# A minibinder against Oceanospirillum adenosylcobinamide amidohydrolase

The starting design was an 83-residue minibinder that lay against adenosylcobinamide amidohydrolase from Oceanospirillum along its fourth helix, with an N-terminal loop tucked in alongside.

Target sequence: MRLHPARQRLTDFASVVHTHHHLMVYMEKPHQVLSSAVLNGGLQWVNGVLNLRVPKHTDQYEPAELTLTRYGEAHGITGTLVGMMTAASMDSYRLARRSADGIEIVVLTTAGLANARCAGDRAEYRRMVSEPEEIGTINIILLTNACLTQAALVEAVMMVTEAKATALQSAAVLSPVSGKIATGTGTDSVALVNGFGPEVKFCGKHVLFGELLAEAVVEAVSGAISWERATYGGQL

Starting binder sequence: KIPFYDLTLEELFDILENDDDLEDLLFELADDDGNLSKEASRILLEAMFGDDDDDIDDEDVDFFWFFYGNRGFGKAFKERLKR

Backbone model:
Amino acid sequence: MRLHPARQRLTDFASVVHTHHHLMVYMEKPHQVLSSAVLNGGLQWVNGVLNLRVPKHTDQYEPAELTLTRYGEAHGITGTLVGMMTAASMDSYRLARRSADGIEIVVLTTAGLANARCAGDRAEYRRMVSEPEEIGTINIILLTNACLTQAALVEAVMMVTEAKATALQSAAVLSPVSGKIATGTGTDSVALVNGFGPEVKFCGKHVLFGELLAEAVVEAVSGAISWERATYGGQL
Amino acid sequence: KIPFYDLTLEELFDILENDDDLEDLLFELADDDGNLSKEASRILLEAMFGDDDDDIDDEDVDFFWFFYGNRGFGKAFKERLKR
Repeated sequence: MRLHPARQRLTDFASVVHTHHHLMVYMEKPHQVLSSAVLNGGLQWVNGVLNLRVPKHTDQYEPAELTLTRYGEAHGITGTLVGMMTAASMDSYRLARRSADGIEIVVLTTAGLANARCAGDRAEYRRMVSEPEEIGTINIILLTNACLTQAALVEAVMMVTEAKATALQSAAVLSPVSGKIATGTGTDSVALVNGFGPEVKFCGKHVLFGELLAEAVVEAVSGAISWERATYGGQL
Repeated sequence: KIPFYDLTLEELFDILENDDDLEDLLFELADDDGNLSKEASRILLEAMFGDDDDDIDDEDVDFFWFFYGNRGFGKAFKERLKR
């Protein structure tokens, strides 16, 4: 008999459930979240962040937003949800933490490498207006109790992206399209959960917040890459 | 060895198409719209993927039901057989 998964505390305001099929972050009250998510992307006030592993379908017809909304409702989200889809195994899930001066940074990720790309590689979709499927491969959720300004949230997305690329570089992950060191996949996504604590205006590489953010992302993404390679790298 | 949630829909249908007993079971379990209840989903998953030392857990049944069972799985398979 299997035990049902329990919520794991992430911060004083959030917890996570991790199953074979999803990663769900529950917040006790709405938080500002900046994301590239397919459901409620951009800057939103939300009670939860979902990273849902979806089956690959050759004839999928339901909009991703509806699927994510219905799944969130079935799993106890009563407010607005930021939702991402992934093809990655939930066994790739990694959590990394950094803290200093009463500020915490928590990073959750799942990752797969099948769709690895270097930024600037030749695209499969050859029109400027394209409608690809938006099922992520490296999805990152970052939480902080700090209150980042709107400009700092944008800088944090830049820093998460650079740190992800650093992890791929360190692991020598190659793009099958160009043979260059990959900087991500075609369909990565990020969600940043802002807090209500001390104001942070800057999170670049030269300040401690940026350093610790990047270290946490590198640790989490590197761990997920290592698992994925150990599981699939010899026999895909 | 590969869990069902790592298979594509086409791979799931390939398993059913290649086993007359599983095919018959699916059509017994599905309702008029081709849907499977959660209990029917468990029965089908256990027949397709169960072995002596593993049971299909509740979250796996809920996943299959959510993405397949409650979405006309039997009707979709029937339509695939007509191609």

On helix 4, E59 rested against target T19, and D60 hydrogen-bonded to target H20 and H21. Four aromatics followed: F63 met target H21 and P55, F66 lay across T67, R70 and Y71 of a target helix, F67 covered target L52, V54, P55 and T67, and Y68 leaned on target P55. Binder R71 formed a salt bridge with target E62. From the binder's loop, Y5 sat against target H20 and H21, and D6 paired with target R53.

All structures and effects on binding described here came from computation rather than experiment. Each variant was built on, and compared with, the best design so far, the incumbent.

1. With F66->P, predicted binding weakened sharply. The phenyl ring had spanned target T67, R70 and Y71, whereas the proline variant could not be placed reliably. Proline removes both the ring and a backbone hydrogen-bond donor, so it probably disturbed helix 4 as well as the contact.

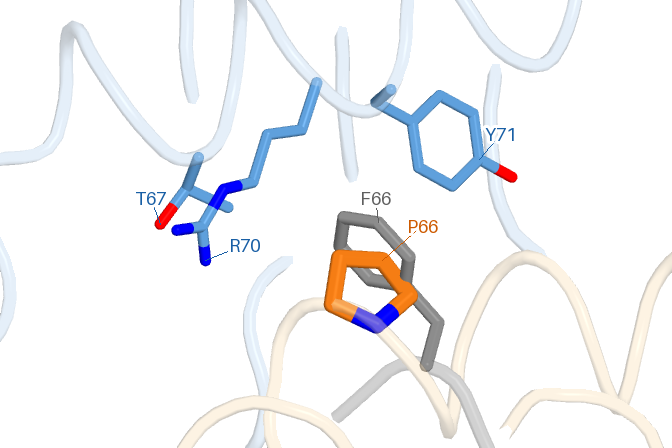
F66->P beside target T67, R70 and Y71, with the old side chain in gray, the new one in orange and target residues in blue. Each close-up shows one of several predicted models, with close polar atoms joined by dashes; the text follows the consensus of the predictions, so the two can differ.

2. D60->E came out as probably looser than the incumbent. Aspartate had hydrogen-bonded to target H20 and H21, and with glutamate no dependable binding arrangement emerged. Since the charge was unchanged, the extra methylene may have carried the carboxylate out of register with the histidines. The starting design stayed in place.

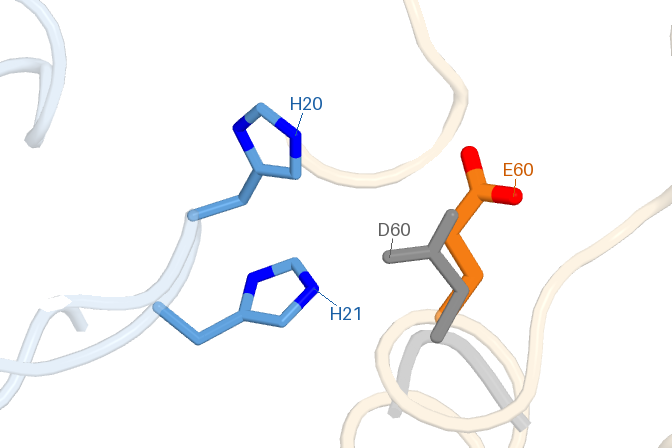
D60->E with target H20 and H21.

3. The F63->Y variant showed better predicted binding and became the incumbent. The ring still lay against target H21 and P55, and the residue now hydrogen-bonded to the backbone of target R53. Loops often leave backbone groups free, which plausibly suited the added hydroxyl. Binder Y5 also gained a hydrogen bond to target H20.

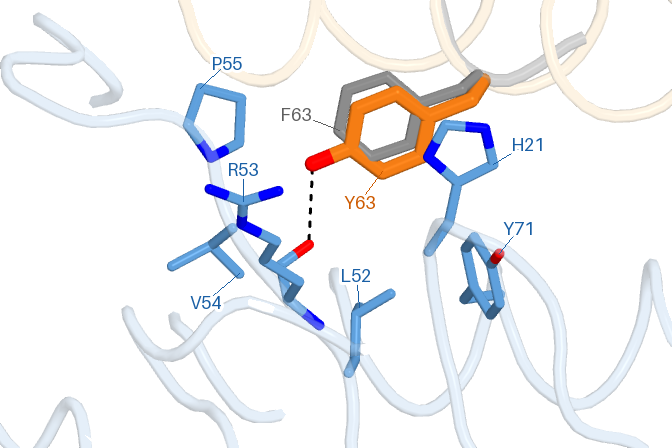
F63->Y among target H21, L52, R53, V54, P55 and Y71.

4. N70->R was predicted to improve binding and was carried forward. Asparagine had made no lasting contact, but the longer arginine reached target E62 for a salt bridge, while binder R71 picked up a hydrogen bond to target T67. The new charge also sat near the target's own R70, a repulsion that the gains apparently outweighed.

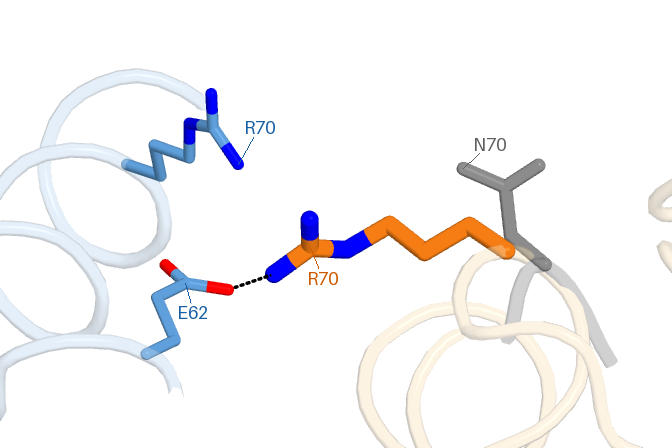
Binder N70->R with target E62 and R70.

5. The modelled outcome of R71->N was a large loss of binding. Arginine had bridged to target E62, hydrogen-bonded to target T67, and engaged target Q60 through packing and a backbone hydrogen bond. Asparagine, short and neutral, only grazed Q60. The neighbouring binder arginine at 70 evidently could not compensate, and R71 was kept.

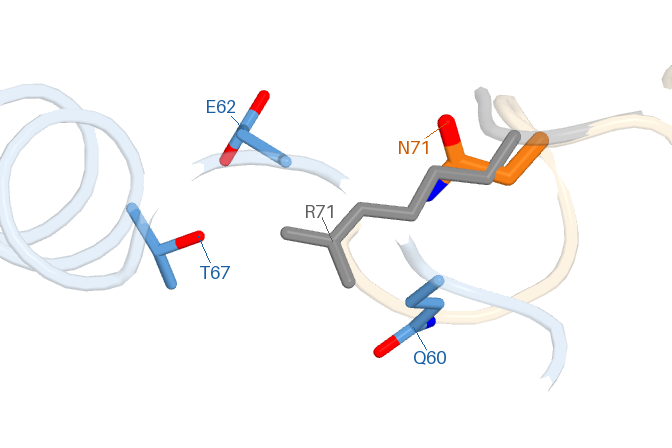
R71->N near target Q60, E62 and T67.

6. The P3->D mutant looked like a step backward in the prediction. Neither residue held a contact with the target, but the loop's other contacts shifted. Binder Y5 left target H20, gaining a hydrogen bond to target H21 and packing with R53 and V54, and binder D6 lost its salt bridge to R53. Proline's rigidity may have been positioning this loop.

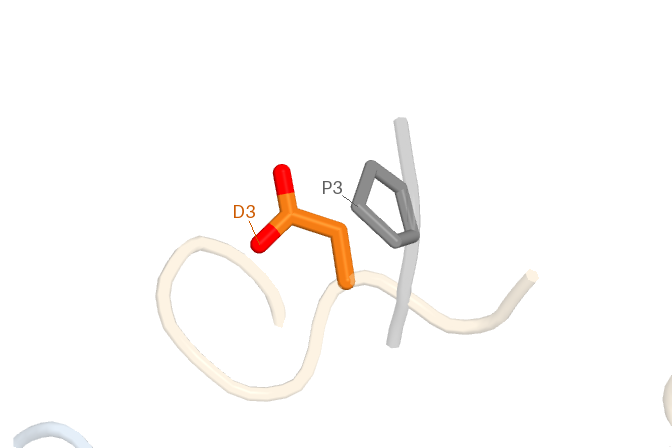
P3->D, with no target residue close enough to draw.

7. With D58->E, predicted binding held about steady, and the incumbent stayed. Neither acid engaged the target consistently, which probably explains why a mutation that was costly at binder position 60 was tolerated here. A contact between binder L9 and target D59 disappeared at no evident cost.

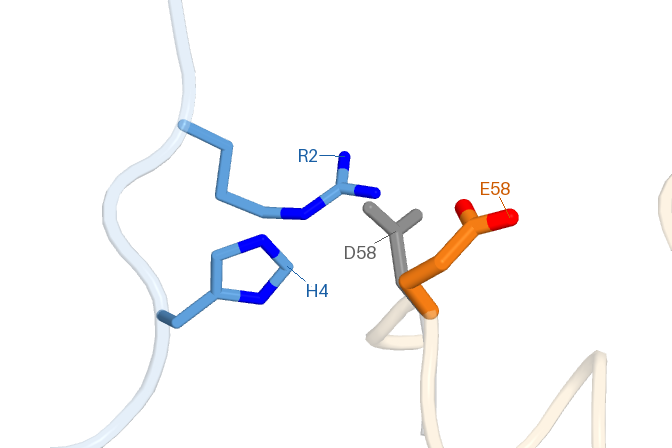
D58->E with target R2 and H4.

8. D62->F was computed to bind more tightly than the incumbent, and replaced it. Aspartate had found no stable partner, whereas phenylalanine settled against Y71, A74 and H75 on the target helix. Two rings and a methyl group offer a natural seat for an aromatic, and this likely extended the surface already covered by binder F66. Binder E59 also gained a hydrogen bond to target H75.

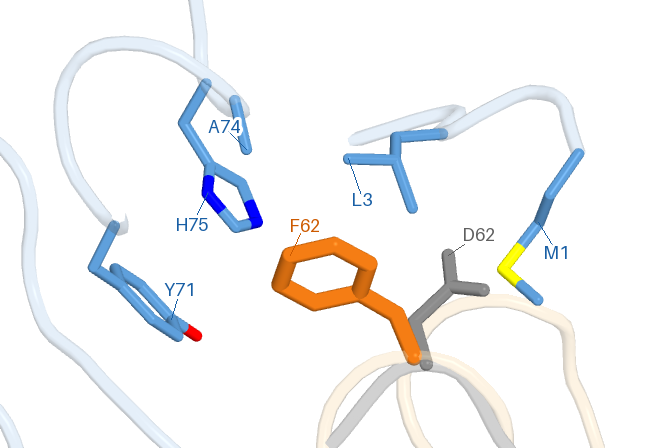
D62->F among target M1, L3, Y71, A74 and H75.

9. The Y5->T variant showed poorer predicted binding. Tyrosine had lain against target H20 and H21 and hydrogen-bonded to H20. Threonine kept only the H21 contact, presumably because it was too short to serve both histidines. Binder E59 also came away from target T19.

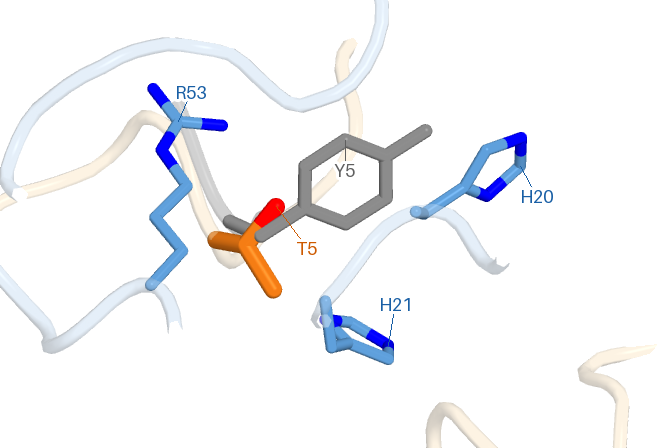
Y5->T beside target H20, H21 and R53.

10. Y5->D was expected to impair binding. Aspartate retained the hydrogen bond to target H20 and the contact with H21, and binder E59 gained a hydrogen bond to target Y71, but the packing against H20 was gone. Both replacements shared that loss, suggesting that the ring contributed something a hydrogen bond alone could not. Y5 stayed.

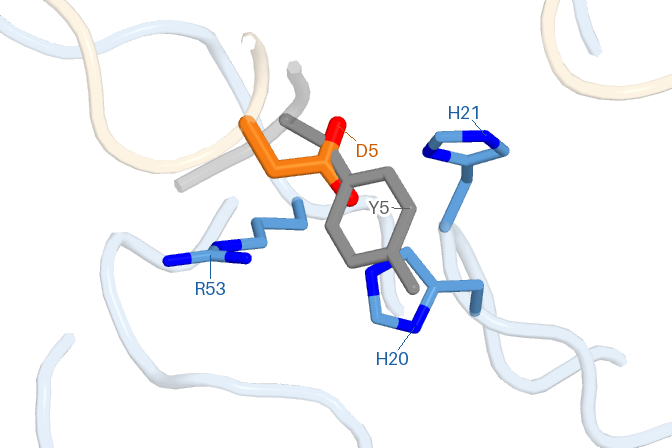
Y5->D beside target H20, H21 and R53.

11. The computed outcome of Y68->L was a steep drop in binding. Tyrosine had rested on target P55, and leucine made no persistent contact. Aromatic faces pair well with proline rings, which may be part of the reason, although that single contact does not fully explain so large a loss.

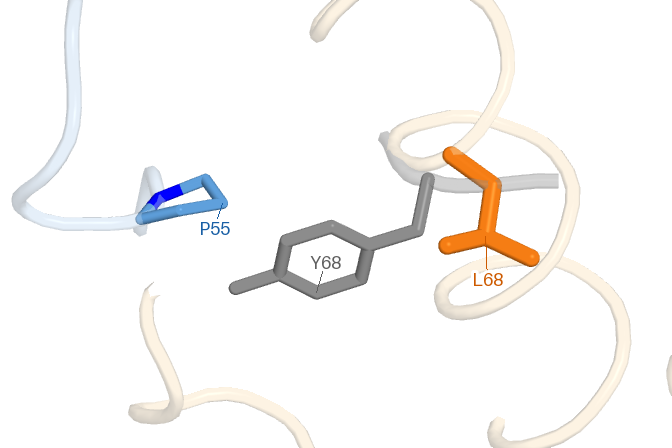
Y68->L with target P55.

12. Honestly, the T8->V mutant looked like a wash in the model. Threonine and the similarly shaped valine each just brushed target H57, so the hydroxyl seemed to contribute little at this edge of the interface. The incumbent kept T8.

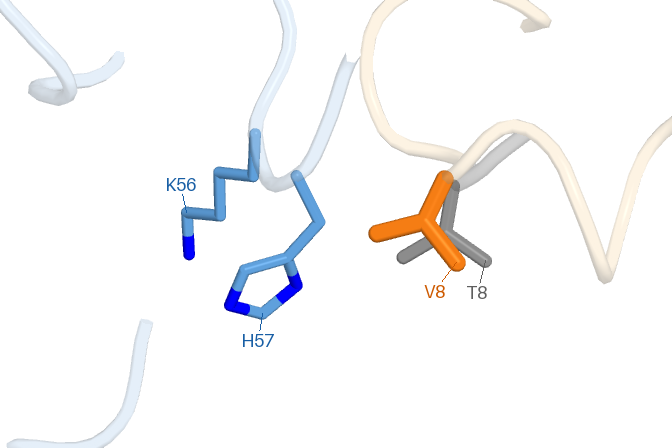
T8->V near target K56 and H57.

13. With F66->A, modelled binding weakened. Where the ring had covered target T67, R70 and Y71, the methyl group scarcely reached Y71. New contacts from binder F4 to target H21 and from binder Y63 to target Y71 did not make up the difference. Alanine is comfortable in a helix, so this loss pointed to the missing side chain more directly than the proline result had.

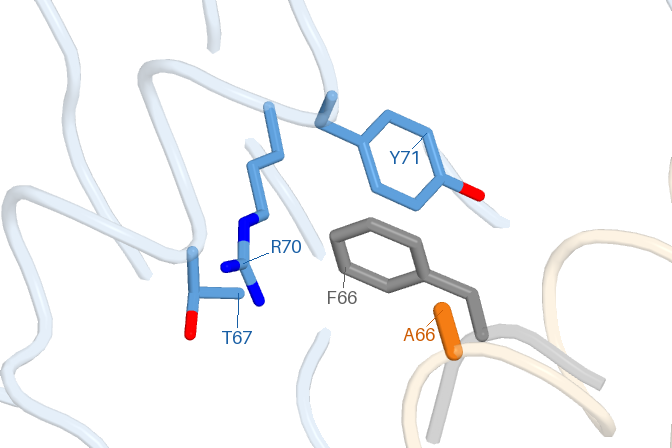
F66->A with target T67, R70 and Y71.

14. F66->L was predicted to reduce binding. Leucine still met target T67, R70 and Y71, while binder E59 traded its packing against target T19 for target P5 and H75. The contacts alone do not explain the result, though a flat ring may fit this helical surface more closely than a branched chain does.

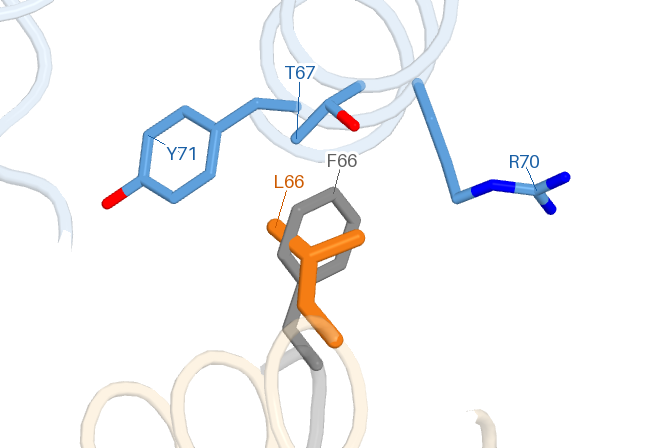
F66->L with target T67, R70 and Y71.

15. The predicted outcome of F62->I for engagement of the target was a loss. Phenylalanine had covered target Y71, A74 and H75, while isoleucine only skimmed H75. Hydrophobicity alone was apparently insufficient without the ring's reach and breadth, and F62 was retained.

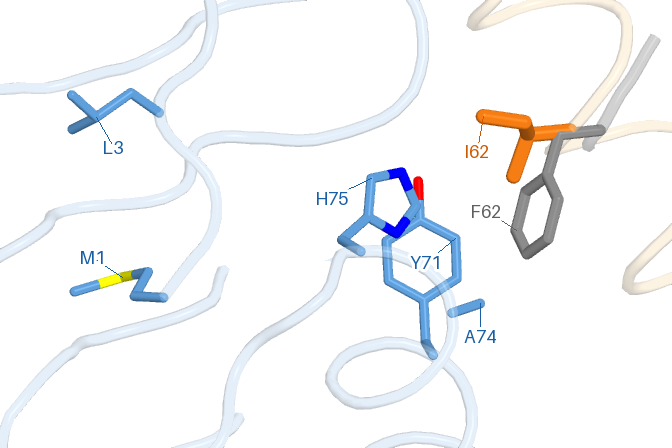
F62->I among target M1, L3, Y71, A74 and H75.

The best design overall was variant 8, carrying D62->F/F63->Y/N70->R. It was predicted to bind far better than the starting design, with a confidently modelled interface.

Final binder sequence: KIPFYDLTLEELFDILENDDDLEDLLFELADDDGNLSKEASRILLEAMFGDDDDDIDDEDVFYFWFFYGRRGFGKAFKERLKR

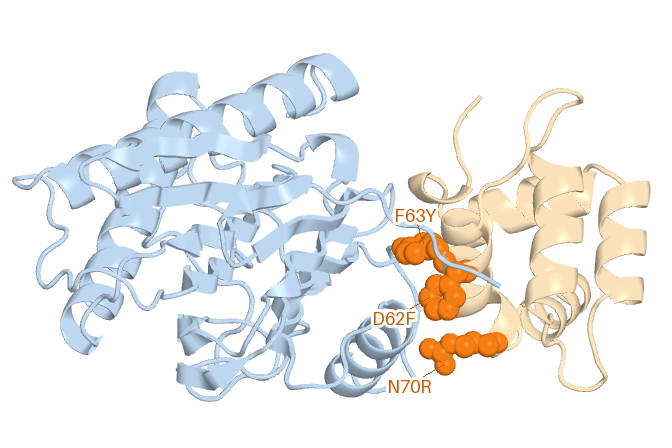
The final complex, with the target in pale blue, the binder in pale orange and the side chains that differ from the start as orange spheres.

For this target, the predictions favored a binder helix with a broad aromatic face. That meant phenylalanines at 62 and 66 against the target helix, tyrosine at 63 to reach the backbone of target R53, and tyrosine at 68 against target P55. Binder F67 covered target L52, V54, P55 and T67, but was never varied.

Around that face, they favored polar side chains of suitable length: a short acid at 60 for target H20 and H21, and arginines at 70 and 71 for target E62. In the binder's loop they preferred tyrosine at 5 against the same histidines, with proline at 3 apparently supporting it. Binder D6 and E59 added contacts whose worth was not tested directly. The changes to avoid were proline at 66, smaller nonaromatic residues in place of the interface rings, a longer acid at 60, a short neutral residue at 71 and aspartate at 3. Conservative mutations at the peripheral positions 8 and 58 made little predicted difference.